Q: This site on a CYTH domain-containing protein mixes acidic and basic side chains with hydrophobic patches, across strands and loops. How does a 66-residue minibinder complement such a surface?

Target: MSENIEREIKISLTKEQYNTAEKLFQWGKIIEQTNFYYIPQQDTGMTSIRVRQIGEKYFLQLKAPISENGALHVKKEYEQQLDSLPKKLTAQELSKLVGRDFPAADLTGSLHTQRKLCTDFDHVEICLDKSEYLGLTDYELELEYTADYPEKPLEILKNAGITQGEAVIGKYARFMERAKKLGKC

Starting binder: QDIDDTFNYISEAYEQSEPDPEIGRMMEELRALMAGRKDDPDRDRRIRELMYAIKQKRAENRHLRR

A model of the two together, with the target as the first chain:
Amino acid sequence: MSENIEREIKISLTKEQYNTAEKLFQWGKIIEQTNFYYIPQQDTGMTSIRVRQIGEKYFLQLKAPISENGALHVKKEYEQQLDSLPKKLTAQELSKLVGRDFPAADLTGSLHTQRKLCTDFDHVEICLDKSEYLGLTDYELELEYTADYPEKPLEILKNAGITQGEAVIGKYARFMERAKKLGKC
Amino acid sequence: QDIDDTFNYISEAYEQSEPDPEIGRMMEELRALMAGRKDDPDRDRRIRELMYAIKQKRAENRHLRR
Repeated sequence: MSENIEREIKISLTKEQYNTAEKLFQWGKIIEQTNFYYIPQQDTGMTSIRVRQIGEKYFLQLKAPISENGALHVKKEYEQQLDSLPKKLTAQELSKLVGRDFPAADLTGSLHTQRKLCTDFDHVEICLDKSEYLGLTDYELELEYTADYPEKPLEILKNAGITQGEAVIGKYARFMERAKKLGKC
Repeated sequence: QDIDDTFNYISEAYEQSEPDPEIGRMMEELRALMAGRKDDPDRDRRIRELMYAIKQKRAENRHLRR
């Protein structure tokens, strides 16, 4: 089975840049999603443990890094659809999914995202996200590409004053930093 | 924008994807439009609209599960 290789550019946005980005591309329907984050009872090396809700569907998702080398990141993903949102993910359930001994994980909180998708550029998917969690709102763009570097949409963004800045950490990491500052974990 | 390049991209992605009946129906429509009369002034517009719908549905399916 072939691995899923993701090449992704993340750009953190101010609110004003988000408003600008809304006008730059043709956006599809808003996808309303809620990530419910879980903290494992022991360190596992996972970069995300969550149940994602979209509509009435729940998806248990775990992500593990395999390697990081320059701009290329390889990660292993585990997924299972659930009937409902559990307060605790048991060690037995997670071990079965991951295929090795894995600790239980406890629900810690949630992050809600409104996501829009632009597919106007072949081999590129652009996500515009507005996320709300723990009293914060933040905004980001993600450009996923499977072929050549996405110069065209990046040039459009640059001409509008939106460029790659500092490294952007993921939603799970941002949620955990905020929770720590509030004394909730 | 090259219609043939985008059609090739969409066709390859469809052949490598999990089946989706709505995308399958749209692909059948797209193939029919691609084979039809090239002097129809609405042909290219219809093709572009259908390509957009296919790409959007495919992206939505990916993000519902990822």

A: All structures and binding effects here are computed, not measured. The binder initially makes contact through helix 1, helix 3 and its terminal residue. Each mutant is compared with its parent, the best design so far.

Q: Does Y52E + H63D make it a better binder?

A: No, a far worse one, by prediction. In helix 3, binder Y52 rests against target Q26, while binder H63 hydrogen-bonds to target R115 and E125 and touches L117. The mutant cannot be placed reliably. Aspartate might repel target E125, but neither substitution is isolated.

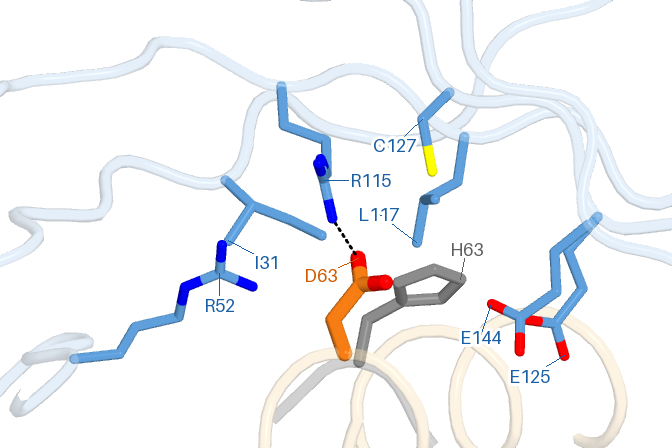
H63D near target R115, L117 and E125, with the old side chain gray, the new one orange and target residues blue. Throughout, dashed lines are the polar contacts of just the one model drawn; a bond that most other predictions lack is treated as absent in the text.

Q: Would D39G + Q56R + R62K be expected to raise or lower binding?

A: Lower it sharply, the predictions say. Binder D39, in a loop, has no lasting target contact. In helix 3, binder Q56 hydrogen-bonds to target T119 and the L117 backbone, and binder R62 forms salt bridges with target E125 and E144. No dependable complex emerges to show what replaces them.

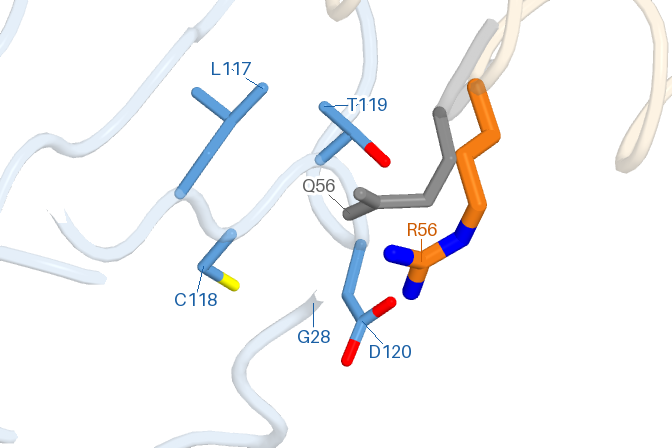
Q56R near target L117, C118 and T119.

Q: Does D40T weaken or strengthen binding?

A: It strengthens predicted binding and is carried forward. Neither side chain at this loop position steadily touches the target. Binder R62 gains packing against target E125, but the contacts don't explain how.

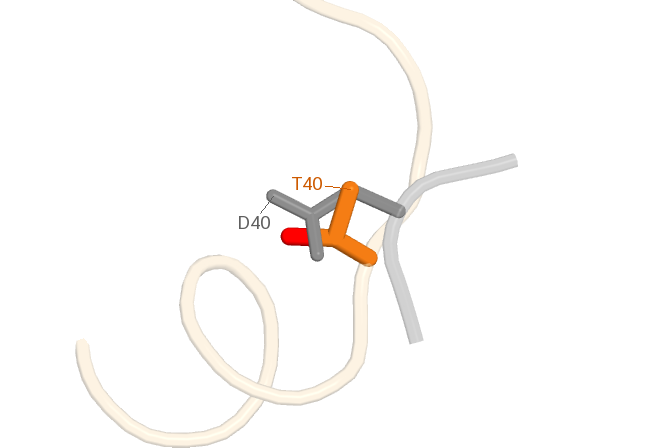
D40T, with no target residue close enough to draw.

Q: Does Q56R + R62K bind less well than this new parent?

A: Yes, far less well in the modelling, with no trustworthy placement. The pair is therefore damaging even without D39G. Arginine may be too long to reproduce glutamine's hydrogen bonds to target L117 and T119, though this mutant cannot separate the substitutions.

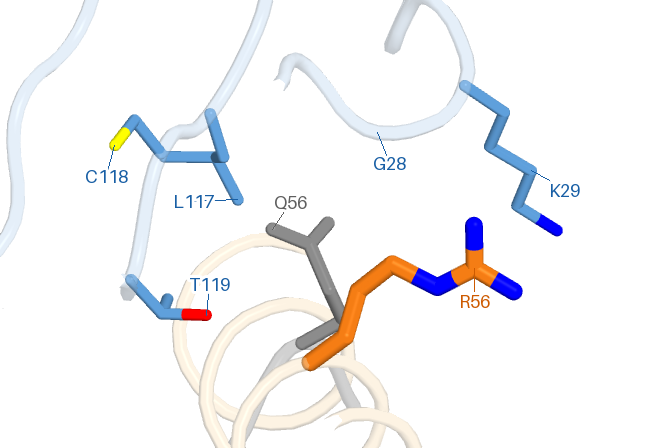
Q56R near target K29, L117 and T119.

Q: Would Y52E + A59L bind better or worse than the parent?

A: Much worse, as computed. Binder A59, in helix 3, sits against target E125, where leucine might not fit, and glutamate removes the ring lying on target Q26. Either could matter, since the mutant's position is uncertain.

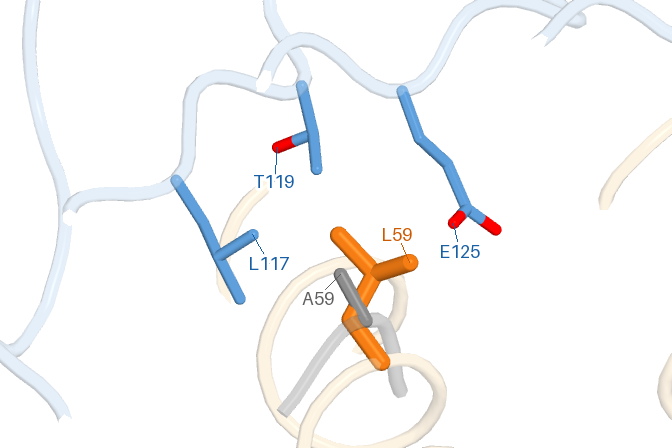
A59L near target L117, T119 and E125.

Q: Is Y9S + R62Y + R65I likely to hurt the interaction?

A: Yes, it is predicted to hurt badly. Binder Y9, in helix 1, lies against target D122 and H123. Binder R62 pairs with target glutamates, and binder R65 touches target F59 and hydrogen-bonds through its backbone to target Q61. No convincing arrangement emerges, so losing the helix 1 ring and the positive charges is only a plausible cause.

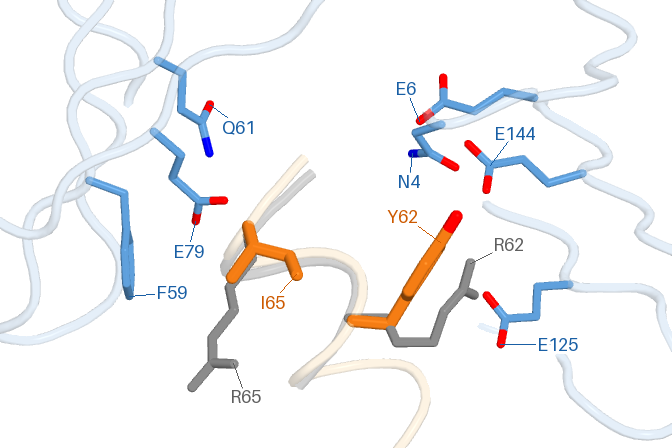
R62Y + R65I near target F59, Q61, E125 and E144.

Q: Does T6Y + L64F make a better binder?

A: No, a far worse one is predicted. Binder T6, in helix 1, hydrogen-bonds to target D122, and binder L64, in helix 3, nestles against target I54 and F59. Rigid rings may crowd either spot, but the mutant's geometry is too uncertain to tell.

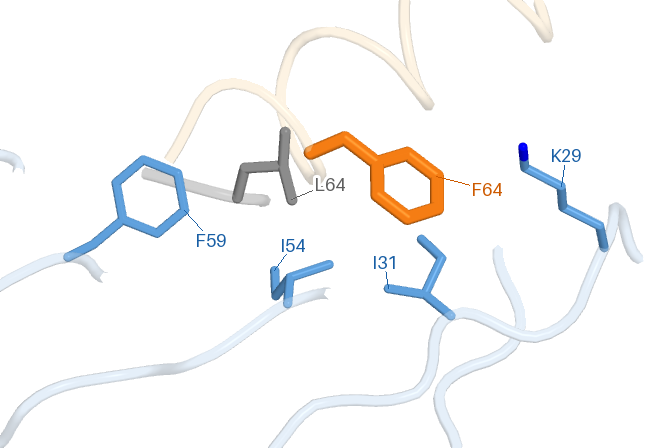
L64F near target I31, I54 and F59.

Q: Would Y52H alone raise or lower binding?

A: It is expected to lower it. Histidine still touches target Q26, but binder R58 and A59 lose their contacts with target E125, and binder E60 loses its salt bridge to target K29. The larger tyrosine may help seat helix 3.

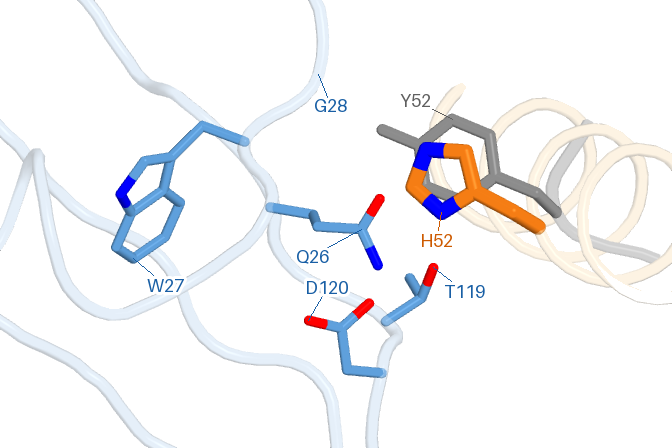
Y52H near target Q26, W27 and T119.

Q: Does R62K + L64M weaken or strengthen binding?

A: It strengthens modelled binding, and this mutant becomes the parent. Binder K62 keeps the salt bridges to target E125 and E144 and adds target E6. Binder M64 still meets target I54 and F59, though a backbone hydrogen bond to target Q61 disappears. Lysine may suit the acidic cluster, and flexible methionine may fit where phenylalanine might not. Neither earns sole credit, but Q56R now looks the likelier culprit in Q56R + R62K.

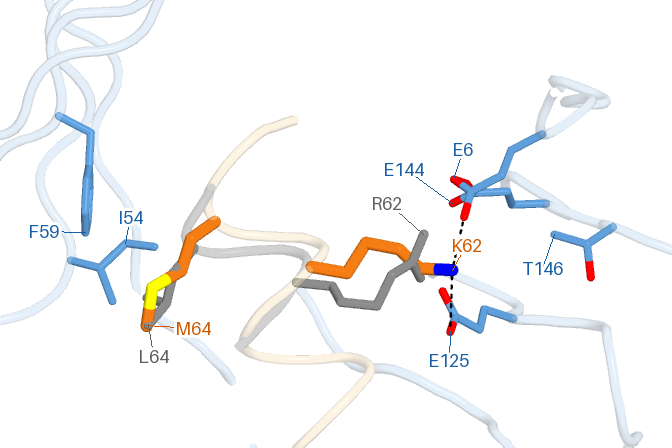
R62K + L64M near target E6, I54, F59, E125 and E144.

Q: Does T6S + Q16R bind less well than that parent?

A: No, it is predicted to bind better, and both helix 1 substitutions stay. Serine keeps the hydrogen bond to target D122 without threonine's packing, while binder position 16 only grazes target N4 before and after. Binder H63 gains a backbone hydrogen bond to target R115. These small shifts leave the cause unclear.

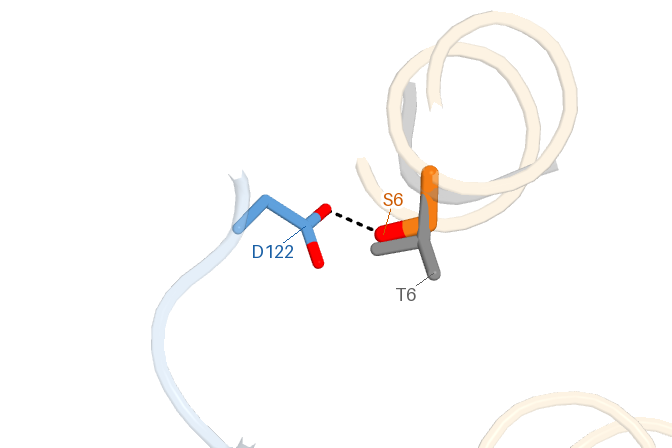
T6S beside target D122.

Q: Would Y9I + E12R bind better or worse?

A: Far worse, by prediction. Isoleucine loses tyrosine's packing on target D122 and H123, and binder position 12 makes no stable contact either way. Binder S6 and K55 also let go of target D122, and binder R58 of target E125. The ring may brace this region, though the charge reversal could contribute.

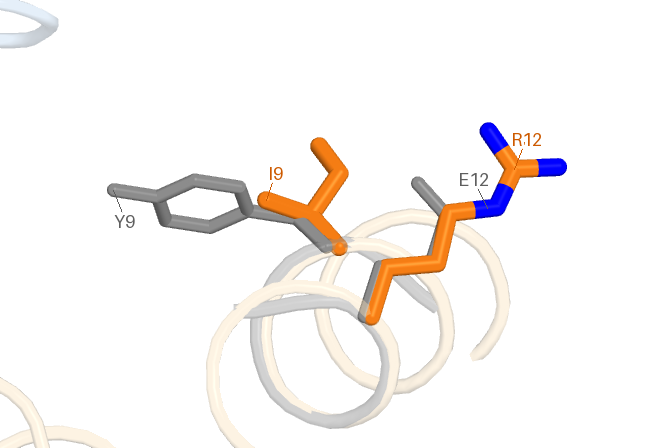
Y9I + E12R, with the old binder laid onto the new pose and no target residue close enough to draw.

Q: Is S6T + I10V + Y52H likely to hurt?

A: Yes, computed binding drops. Threonine keeps the hydrogen bond to target D122 and regains packing there, while binder position 10 has no consistent contact in either form. Histidine leaves target Q26 and merely brushes T119 and D120. That fits the result for Y52H alone, without clearing its companions.

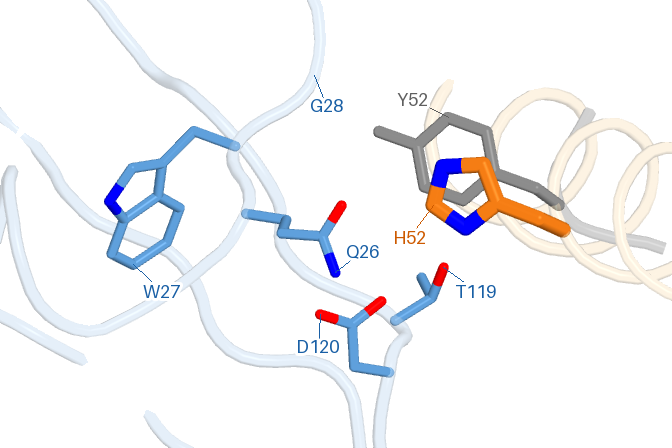
Y52H near target Q26, T119 and D120.

Q: Does Y9F + R66N make a better binder?

A: No, a worse one in the predictions. Phenylalanine preserves the packing on target D122 and H123. The binder's terminal R66 forms salt bridges with target E8, E142 and E144, and backbone hydrogen bonds to target R52 and R115, whereas asparagine only skims the surface. Binder K55 and H63 lose hydrogen bonds too. The lost charge seems a likely cause, though the tyrosine hydroxyl may also matter.

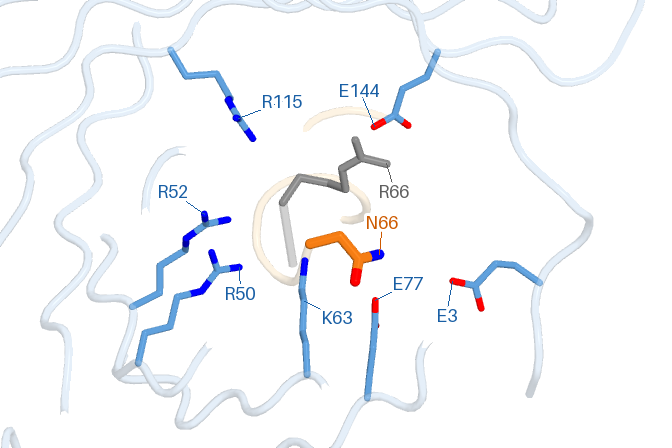
R66N near target R50, R52, R115 and E144.

Q: Would D39G + Y52H raise or lower binding?

A: A large drop is expected. Binder position 39 still has no regular contact, and histidine trades target Q26 for a faint touch on D120. Binder S6 and Y9 lose contact with target D122, binder R58 loses target E125, and binder K57 nears the like-charged target K29. Binder R66 does gain a backbone hydrogen bond to target R50. Glycine might loosen the loop, compounding the histidine's effect.

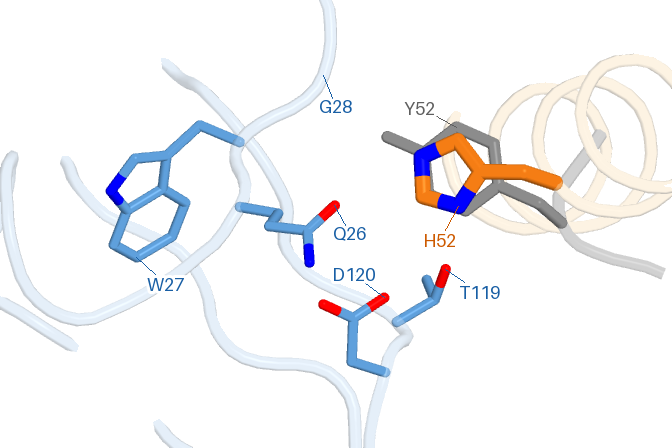
Y52H near target Q26, G28 and D120.

Q: Does E60R + H63Y + R66K weaken or strengthen binding?

A: It strengthens predicted binding, and all three are kept. Binder Y63 exchanges histidine's hydrogen bond to target E125 for one to E142, and extends its packing from target L117 and E144 to R115 and C127. Binder K66 keeps the salt bridge to target E144, swaps E8 and E142 for E6, and no longer sits near target K10. Binder R60 packs against target K29 and I31 but replaces a salt bridge with like charges, and binder A59 loses target E125. The larger ring may outweigh those costs, but no substitution is isolated.

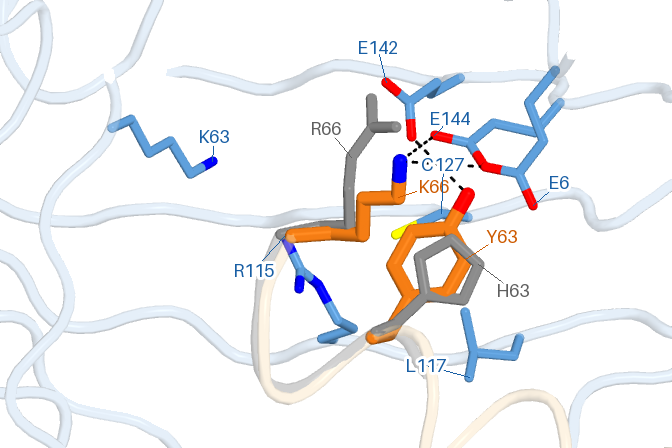
H63Y + R66K near target E6, R115, C127, E142 and E144.

Q: Which design is best overall?

A: The one carrying T6S + Q16R + D40T + E60R + R62K + H63Y + L64M + R66K. It is predicted to bind far better than the start, with a confidently modelled interface.

Its sequence: QDIDDSFNYISEAYERSEPDPEIGRMMEELRALMAGRKDTPDRDRRIRELMYAIKQKRARNKYMRK

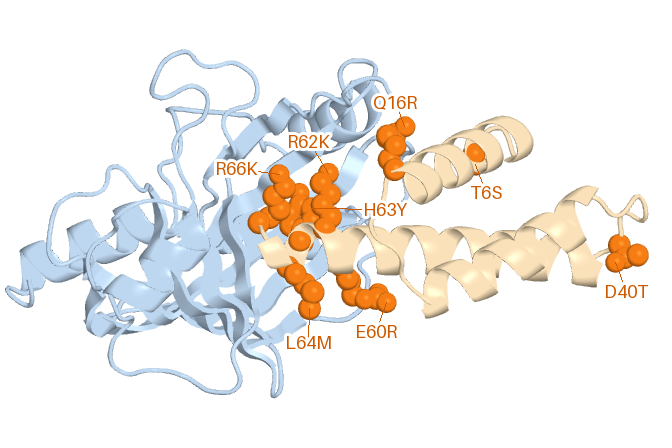
The whole final complex, with the target pale blue, the binder pale orange and side chains that differ from the start as orange spheres.

Q: What does this target want from a binder?

A: The predictions favor an interface carried mainly by helix 3 and the binder's tail. Lysines at binder positions 62 and 66 meet the target's glutamates, tyrosine at 63 combines broad packing with a hydrogen bond, and flexible methionine at 64 covers target F59. Binder Y52 and Q56 are worth keeping, for packing on target Q26 and hydrogen bonding to target L117 and T119. Around target D122, the favored binder residues are a small hydroxyl side chain at 6, an aromatic ring at 9 and positively charged K55.

The clearest thing to avoid is histidine at binder position 52. With less certainty, because they come in combinations, the predictions also disfavor acids at 52 or 63, arginine at 56, glycine at 39, extra bulk at 6 or 59, phenylalanine at 64, losing the ring at 9, and neutral residues at 62 or 66.